# Mutating a minibinder against a single-stranded DNA-binding protein

The surface this binder covered was built mostly from two helices, flanked by strands, with greasy side chains lying among charged ones. It belongs to the single-stranded DNA-binding protein of a Chloroflexota bacterium.

The target: MKRHNRVILDGLIQSVRTEVRRVGGEAVPAVHFQIATDAVEKGGVHPAVAYGRLAAEIVIFGEAAAEHNVPVEVTLDGWLRTVWREEAPASTVVAERVVFHLPSEVRAAAVARLSALLNGEGGSHATG

The starting design, a helical minibinder of 91 residues: MSIIEKMEEALKLFERAFDPFDPDDLDDFKKWLKKAAKKMKKDFTKLFKELGKGASREEFKESLERYYERHGLDGSELFIDTMLEQFDKRQ

Modelled complex:
């Protein structure tokens, strides 16, 4: 029998922190964040983590949204991971998929940011 | 407002929306992102060559989605949207 471990959350991304871990000499980028599905006093703020390209998406969409003063509303699909760190367990949602619910102008800004990185060896500081 | 000033303003808003970073970790993250973008540009060139002769936007999008499924990156909205923008500009 397969055992299920799936979490689906609709909420706002906040408290984003980036890190890069080195595992066997390989850089493994991670983004730690909270997803707020309800008020904190109702237990509606949940720690989460994303890796790799999904981490990059959270950062780039987050930067574009902050520039436009727009909250980062998402649907997050992942699984619950519990790590024993001292005497108490710590549970975190590991994101596998994130759908970003952002206005088109924010999405266009994020695309522009990634496009600049794709072409960034040319080093353009375009005006306007 | 200059591009530099706009970037500085965006960084301030980013800091307000996100917790501060360890500067070394942020630099390493940006380096990883540049490497990922370069790899994706190479893969885009290959996919575009294979499908660019009269391929529709939808056919190209499907090819990108299959690429990301093979790499375990379902739902890479931003990367797919960016590559689709590159495809659209070629038309």
């Amino acid at each position: 029998m397969k055992r299920h471990n799936r979490v689906i959350l609709d909420g706002l991304i906040q408290s984003v922190r980036t890190e890069v871990r080195r595992v066997g000499g390989e850089a493994v980028p991670a983004v730690h964040f909270q997803i707020a599905t309800d008020a904190v006093e109702k237990g509606g703020v949940h720690p989460a983590v994303a890796y790799g390209r999904l981490a990059a998406e959270i950062v780039i969409f987050g930067e574009a949204a902050a520039e436009h003063n727009v909250p980062v509303e998402v649907t997050l699909d992942g699984w619950l991971r519990t790590v024993w760190r001292e005497e108490a367990p710590a549970s975190t949602v590991v994101a596998e998929r994130v759908v970003f619910h952002l206005p088109s102008e924010v999405r266009a800004a994020a695309v522009a940011r990634l496009s600049a990185l794709l072409n960034g060896e040319g080093g353009s500081h375009a005006t306007g | 407002m200059s591009i530099i000033e706009k970037m500085e303003e965006a960084l301030k808003l980013f800091e307000r929306a996100f917790d501060p970073f360890d500067p070394d970790d942020l630099d390493d993250f940006k380096k990883w992102l540049k490497k990922a973008a370069k790899k994706m540009k190479k893969d885009f060139t290959k996919l575009f060559k294979e499908l660019g002769k009269g391929a529709s936007r939808e056919e190209f999008k499907e090819s990108l989605e299959r690429y990301y499924e093979r790499h375990g990156l379902d739902g890479s909205e931003l990367f797919i949207d960016t590559m689709l923008e590159q495809f659209d500009k070629r038309q």

Every structure here, and every gain, loss or lack of change in binding, was estimated by computer rather than measured. Each mutant was made from the best design so far and compared with it.

1. I3M/M40L exchanged two hydrophobic binder residues: Ile3 in helix 1 had no lasting target contact, and Met40 in helix 2 grazed target Arg53 and Leu114. Predicted affinity hardly moved, so the starting design stayed. Neither replacement settled against the target.

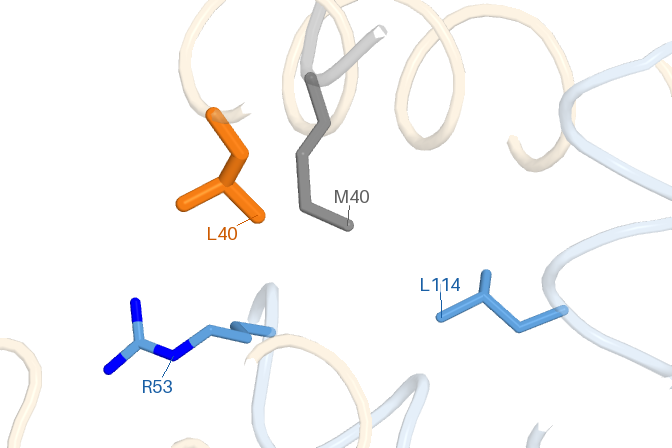
M40L, with the old side chain in gray, the new one in orange, and target Arg53 and Leu114 in blue. Dashes in these pictures mark polar contacts in a single prediction; the description keeps to bonds found in a majority of the models.

2. F18M/E77D/Q86H changed loop residue Phe18, which rested on target Val16, and two helix 4 positions. Glu77 reached target Val99, the Phe100 backbone and Arg107, while Gln86 brushed Ser115 and Asn119. The mutant was predicted to bind more weakly and was dropped. The binder shifted, Met18 met target Asn69, and His86 remained peripheral. Asp77 kept only a backbone hydrogen bond to target Glu57, probably being too short for the Arg107 salt bridge.

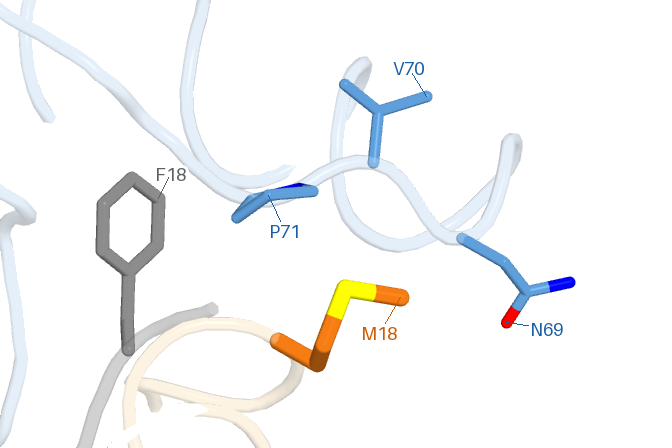
F18M near target Asn69, Val70 and Pro71, with the old binder overlaid on the new pose.

3. F14L/P20L/L78F replaced Phe14, which lay on target Gly62; loop residue Pro20, which skimmed target Arg17; and Leu78, nestled among target Ile60, Phe61, Val111 and Leu114. The modelled interaction was about as strong as before, and nothing was kept. In a shifted pose, Leu20 gained packing and a backbone hydrogen bond at target Val16. Leu14 lost contact, and Phe78 filled the same pocket without the bond to target Glu57, so gains and losses may have cancelled.

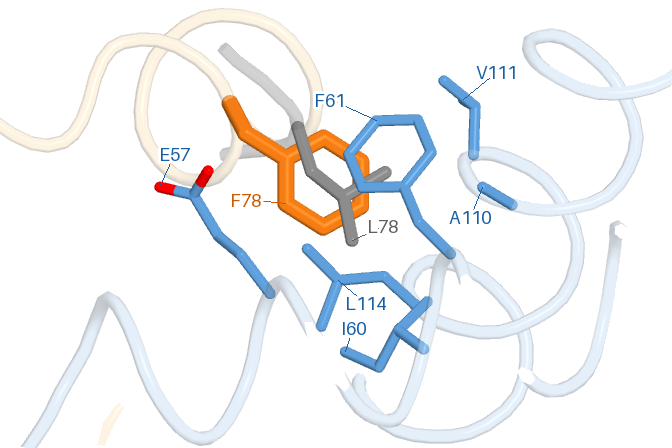
L78F among target Glu57, Ile60, Phe61, Ala110, Val111 and Leu114.

4. L13R/A17Y altered helix 1, where Leu13 had no regular partner and Ala17 only grazed target Ser15. This pair was predicted to boost binding and was carried forward. The pose shifted, and Arg13 hydrogen-bonded to target Asn69. Tyr17 lay against target Ile13, Val16, Gly62 and Val72, with hydrogen bonds to the backbones of Ser15, Val16 and Ile58. Its ring plausibly filled space that alanine could not, though neither mutation was tested alone.

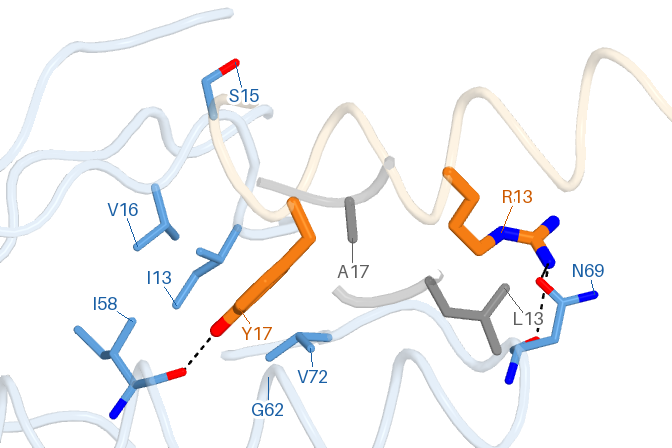
A17Y and L13R with target Ile13, Val16, Gly62, Asn69 and Val72.

5. F14L/A36E involved Phe14, now just brushing target Ala66, and Ala36 in helix 2, which stood clear of the target. Predicted affinity was higher, and both mutations were kept. Leu14 leaned on target Glu63 and Ala66, while Glu36 formed a salt bridge with target Arg53. A closer fit, the new charge pair or both could have helped.

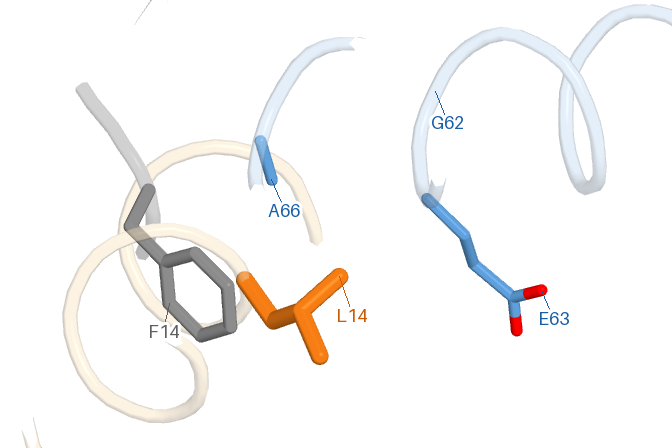
F14L beside target Gly62, Glu63 and Ala66.

6. F21Q/D25K changed loop residue Phe21, in faint contact with target Thr18, and Asp25 in helix 2, which sat against target Glu19. The modelled interaction got stronger, making this the best design so far. Gln21 hydrogen-bonded to the side chain and backbone of Thr18, which Lys25 only skimmed, and binder Asp19 gained bonds to target Ser15 and Arg17. An amide may suit this polar stretch of strand better than a phenyl ring.

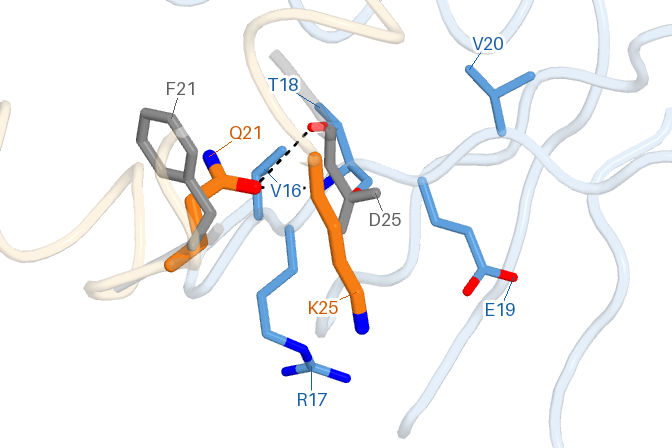
F21Q and D25K along target Val16 through Val20.

7. K6I/E9H/E36Q replaced Lys6 and Glu9 in helix 1, both grazing target Asn69, and Glu36, the partner of target Arg53. Predicted binding was essentially unchanged, and the mutant was set aside. Ile6 and His9 found no partners, and neutral Gln36 gave up the salt bridge, suggesting that this charge pair was dispensable.

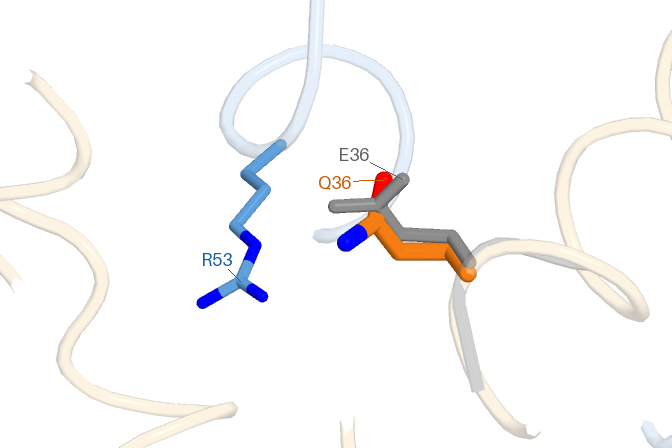
E36Q next to target Arg53.

8. R16K/D19N altered Arg16, whose backbone bonded to that of target Ser15, and loop residue Asp19, which engaged target Ser15, Val16 and Arg17. Predicted affinity stayed about level, so neither was adopted. Lys16 made only glancing contact. Asn19 lost the Arg17 salt bridge and Ser15 hydrogen bond but kept its backbone pairing with Val16, so the lost bonds apparently contributed little.

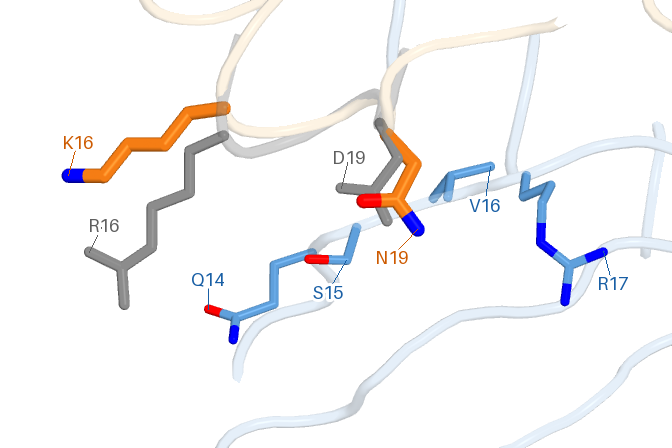
D19N and R16K with target Gln14 through Arg17.

9. W32F/E69K/S76T changed Trp32 in helix 2, which covered target Pro29, Gly52, Arg53 and Ala56. Binder Glu69 in helix 3 was off the interface, and loop residue Ser76 brushed target Arg53 and Glu57. The mutant was predicted to bind more tightly, and all three were carried forward. Phe32 held the same patch except Ala56, Lys69 and Thr76 added no contacts, and binder Lys25 and Lys38 reached target Glu19 and Glu121, respectively. The smaller ring may have let helix 2 settle, but the contacts give no clear explanation.

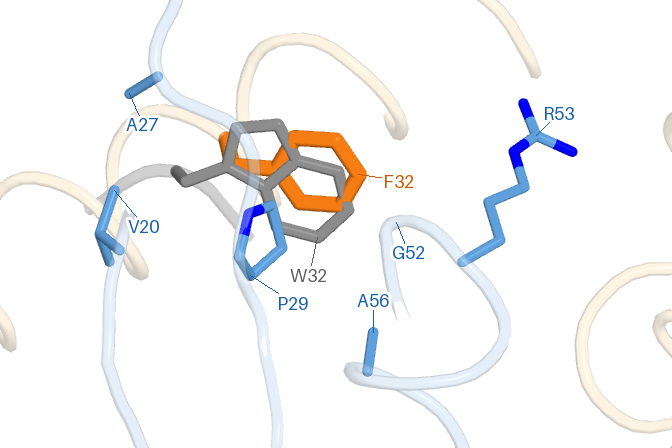
W32F with target Pro29, Gly52, Arg53 and Ala56.

10. D24E/K30L swapped two helix 2 residues, neither in sustained contact with the target. Predicted affinity was lower, and the pair was discarded. The replacements made no contact either. Binder Phe79 lost its packing against target Ala56 and Glu57 amid other rearrangements, but the cause remained unclear.

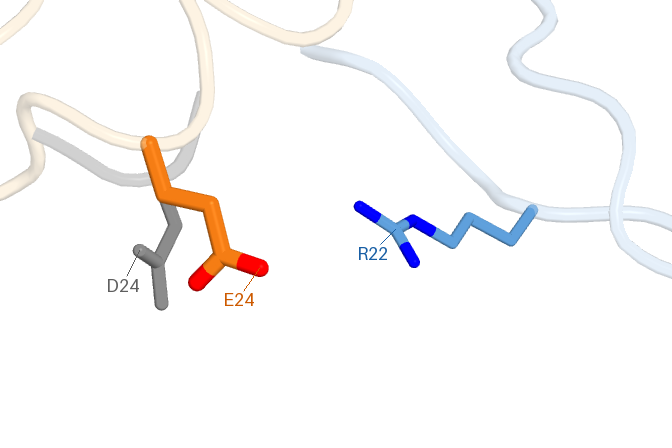
D24E and target Arg22.

11. Y68F/L73D/E85L changed two neighbours of target Arg53: Tyr68 in helix 3 hydrogen-bonded to it, and loop residue Leu73 lay against it. Glu85 in helix 4 touched target Val111 and bonded to Ser115. This mutant was predicted to bind far worse and went no further. Phe68 and Leu85 still touched the target but could not form those hydrogen bonds. Their loss may have outweighed a new salt bridge from Asp73 to Arg53.

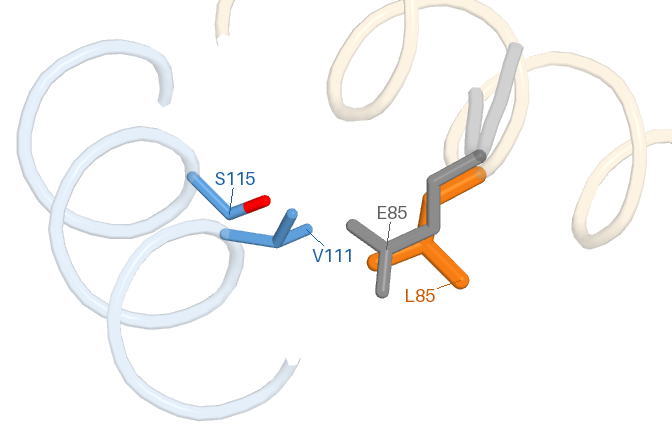
E85L beside target Val111 and Ser115.

12. K34E/K41M replaced two helix 2 lysines, Lys34 resting on target Glu121 and Lys41 on target Leu118. The modelled interaction got weaker, so both lysines stayed. Met41 preserved the Leu118 contact, but Glu34 put a negative charge beside Glu121, making repulsion a likely contributor.

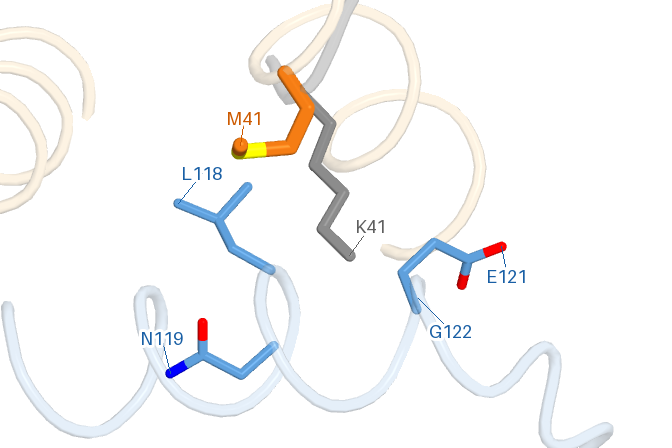
K41M near target Leu118, Asn119, Glu121 and Gly122.

13. R13E/D74Y altered two charged binder residues. Arg13 by now formed salt bridges with target Glu63 and Glu67, despite lying near target Arg113, and loop residue Asp74 paired with target Arg97. The mutations were predicted to diminish binding sharply and were dropped. Neither Glu13 nor Tyr74 held on to the target. Losing complementary charges at both sites probably mattered, though their shares could not be separated.

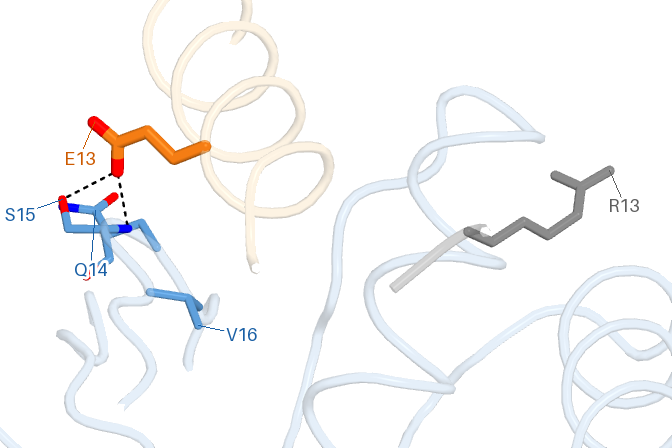
R13E with target Gln14, Ser15 and Val16, the old binder superimposed on the new pose.

14. L14V/Y17F changed Leu14, now skimming target Val59 and Ile60, and Tyr17, which lay on target Val16 and Val59 and hydrogen-bonded to the Gly62 and Glu63 backbone. The mutant was predicted to bind worse and was not kept. Val14 touched target Ala66, and Phe17 sat among target Ile13, Val16, Gly62 and Val72. The ring still found a home, so the missing hydroxyl may have been costly, as may valine's poor fit to helices.

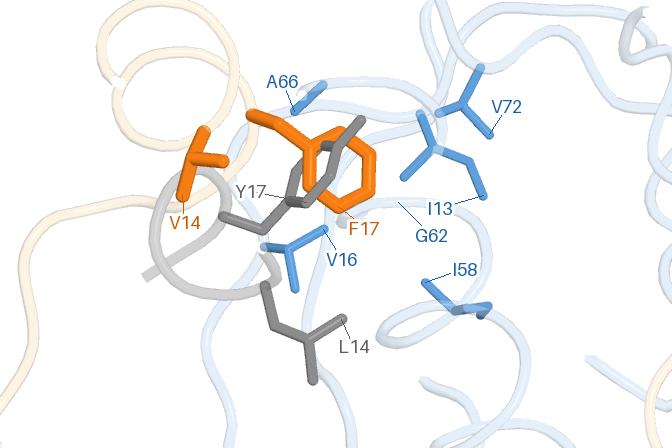
Y17F and L14V with target Ile13, Val16, Gly62, Ala66 and Val72, the old binder overlaid on the new pose.

15. Y68D/Q86E put acids in place of Tyr68, the hydrogen-bond partner of target Arg53, and Gln86, which leaned on target Leu118. Predicted affinity was much lower, and both were discarded. Asp68 formed a salt bridge with Arg53, and Glu86 bonded to target Ser115 and Asn119, while binder Glu85 lost its bond to Ser115. The new bonds may not have repaid the cost of stripping water from two charges and removing a large ring.

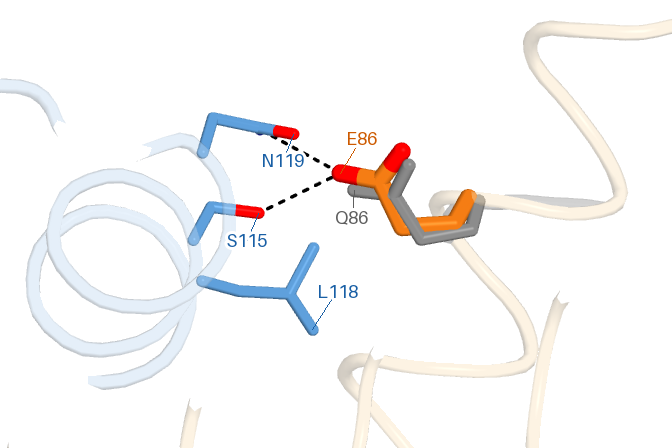
Q86E with target Ser115, Leu118 and Asn119.

16. I3T/F32V shrank Ile3, now touching target Asn119, and Phe32, which covered target Pro29, Gly52 and Arg53. The mutant was predicted to bind more weakly and was set aside. Thr3 lost contact, and Val32 left Gly52 and Arg53 to sit on target Val20, Ala27, Val28 and Pro29. Valine was perhaps too small to span the patch that both aromatic residues had reached.

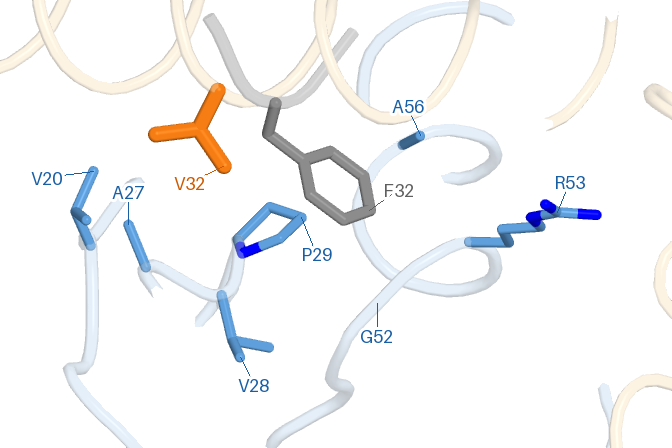
F32V with target Val20, Ala27, Val28, Pro29, Gly52 and Arg53.

The best design overall was mutant 9, which carried L13R/F14L/A17Y/F21Q/D25K/W32F/A36E/E69K/S76T. It was predicted to bind far better than the start, with a confidently modelled interface.

Its sequence: MSIIEKMEEALKRLERYFDPQDPDKLDDFKKFLKKEAKKMKKDFTKLFKELGKGASREEFKESLERYYKRHGLDGTELFIDTMLEQFDKRQ

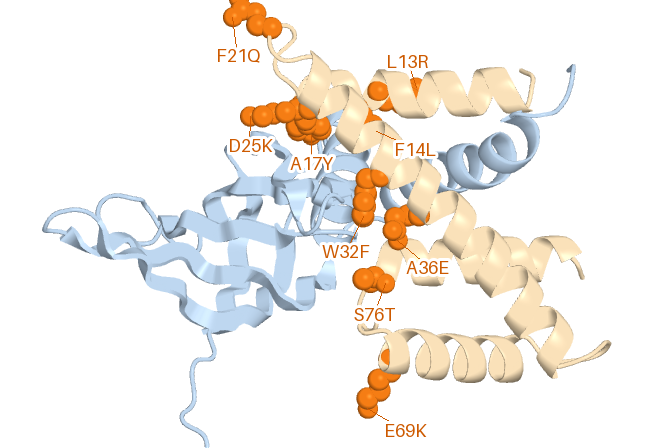
The final complex, with the target in pale blue, the binder in pale orange, and side chains that differ from the start as orange spheres.

Against this target, the predictions favored a hydrophobic core ringed by well-placed polar groups. Binder Leu78 and Phe79 covered the target helices around Ala56, Ile60, Phe61 and Leu114, while binder Phe29 and Phe32 flanked target Pro29. The favored designs had phenylalanine at binder position 32, a tyrosine that both packed and hydrogen-bonded at 17, and an amide at 21. Around the core, they had a positive residue at 13 facing target Glu63 and Glu67, an acid at 74 for target Arg97, and the reach of glutamate at 77 for target Arg107. They also retained binder Tyr68 and Glu85 as hydrogen-bond partners for target Arg53 and Ser115.

The predictions disfavored mutants that placed an acid beside target Glu121, reversed the charge at binder position 13, shrank 32 to valine or replaced the tyrosine at 17 or 68. Extra salt bridges to target Arg53 brought no dependable benefit. Because every mutant combined several mutations, these preferences for individual positions remain inferences.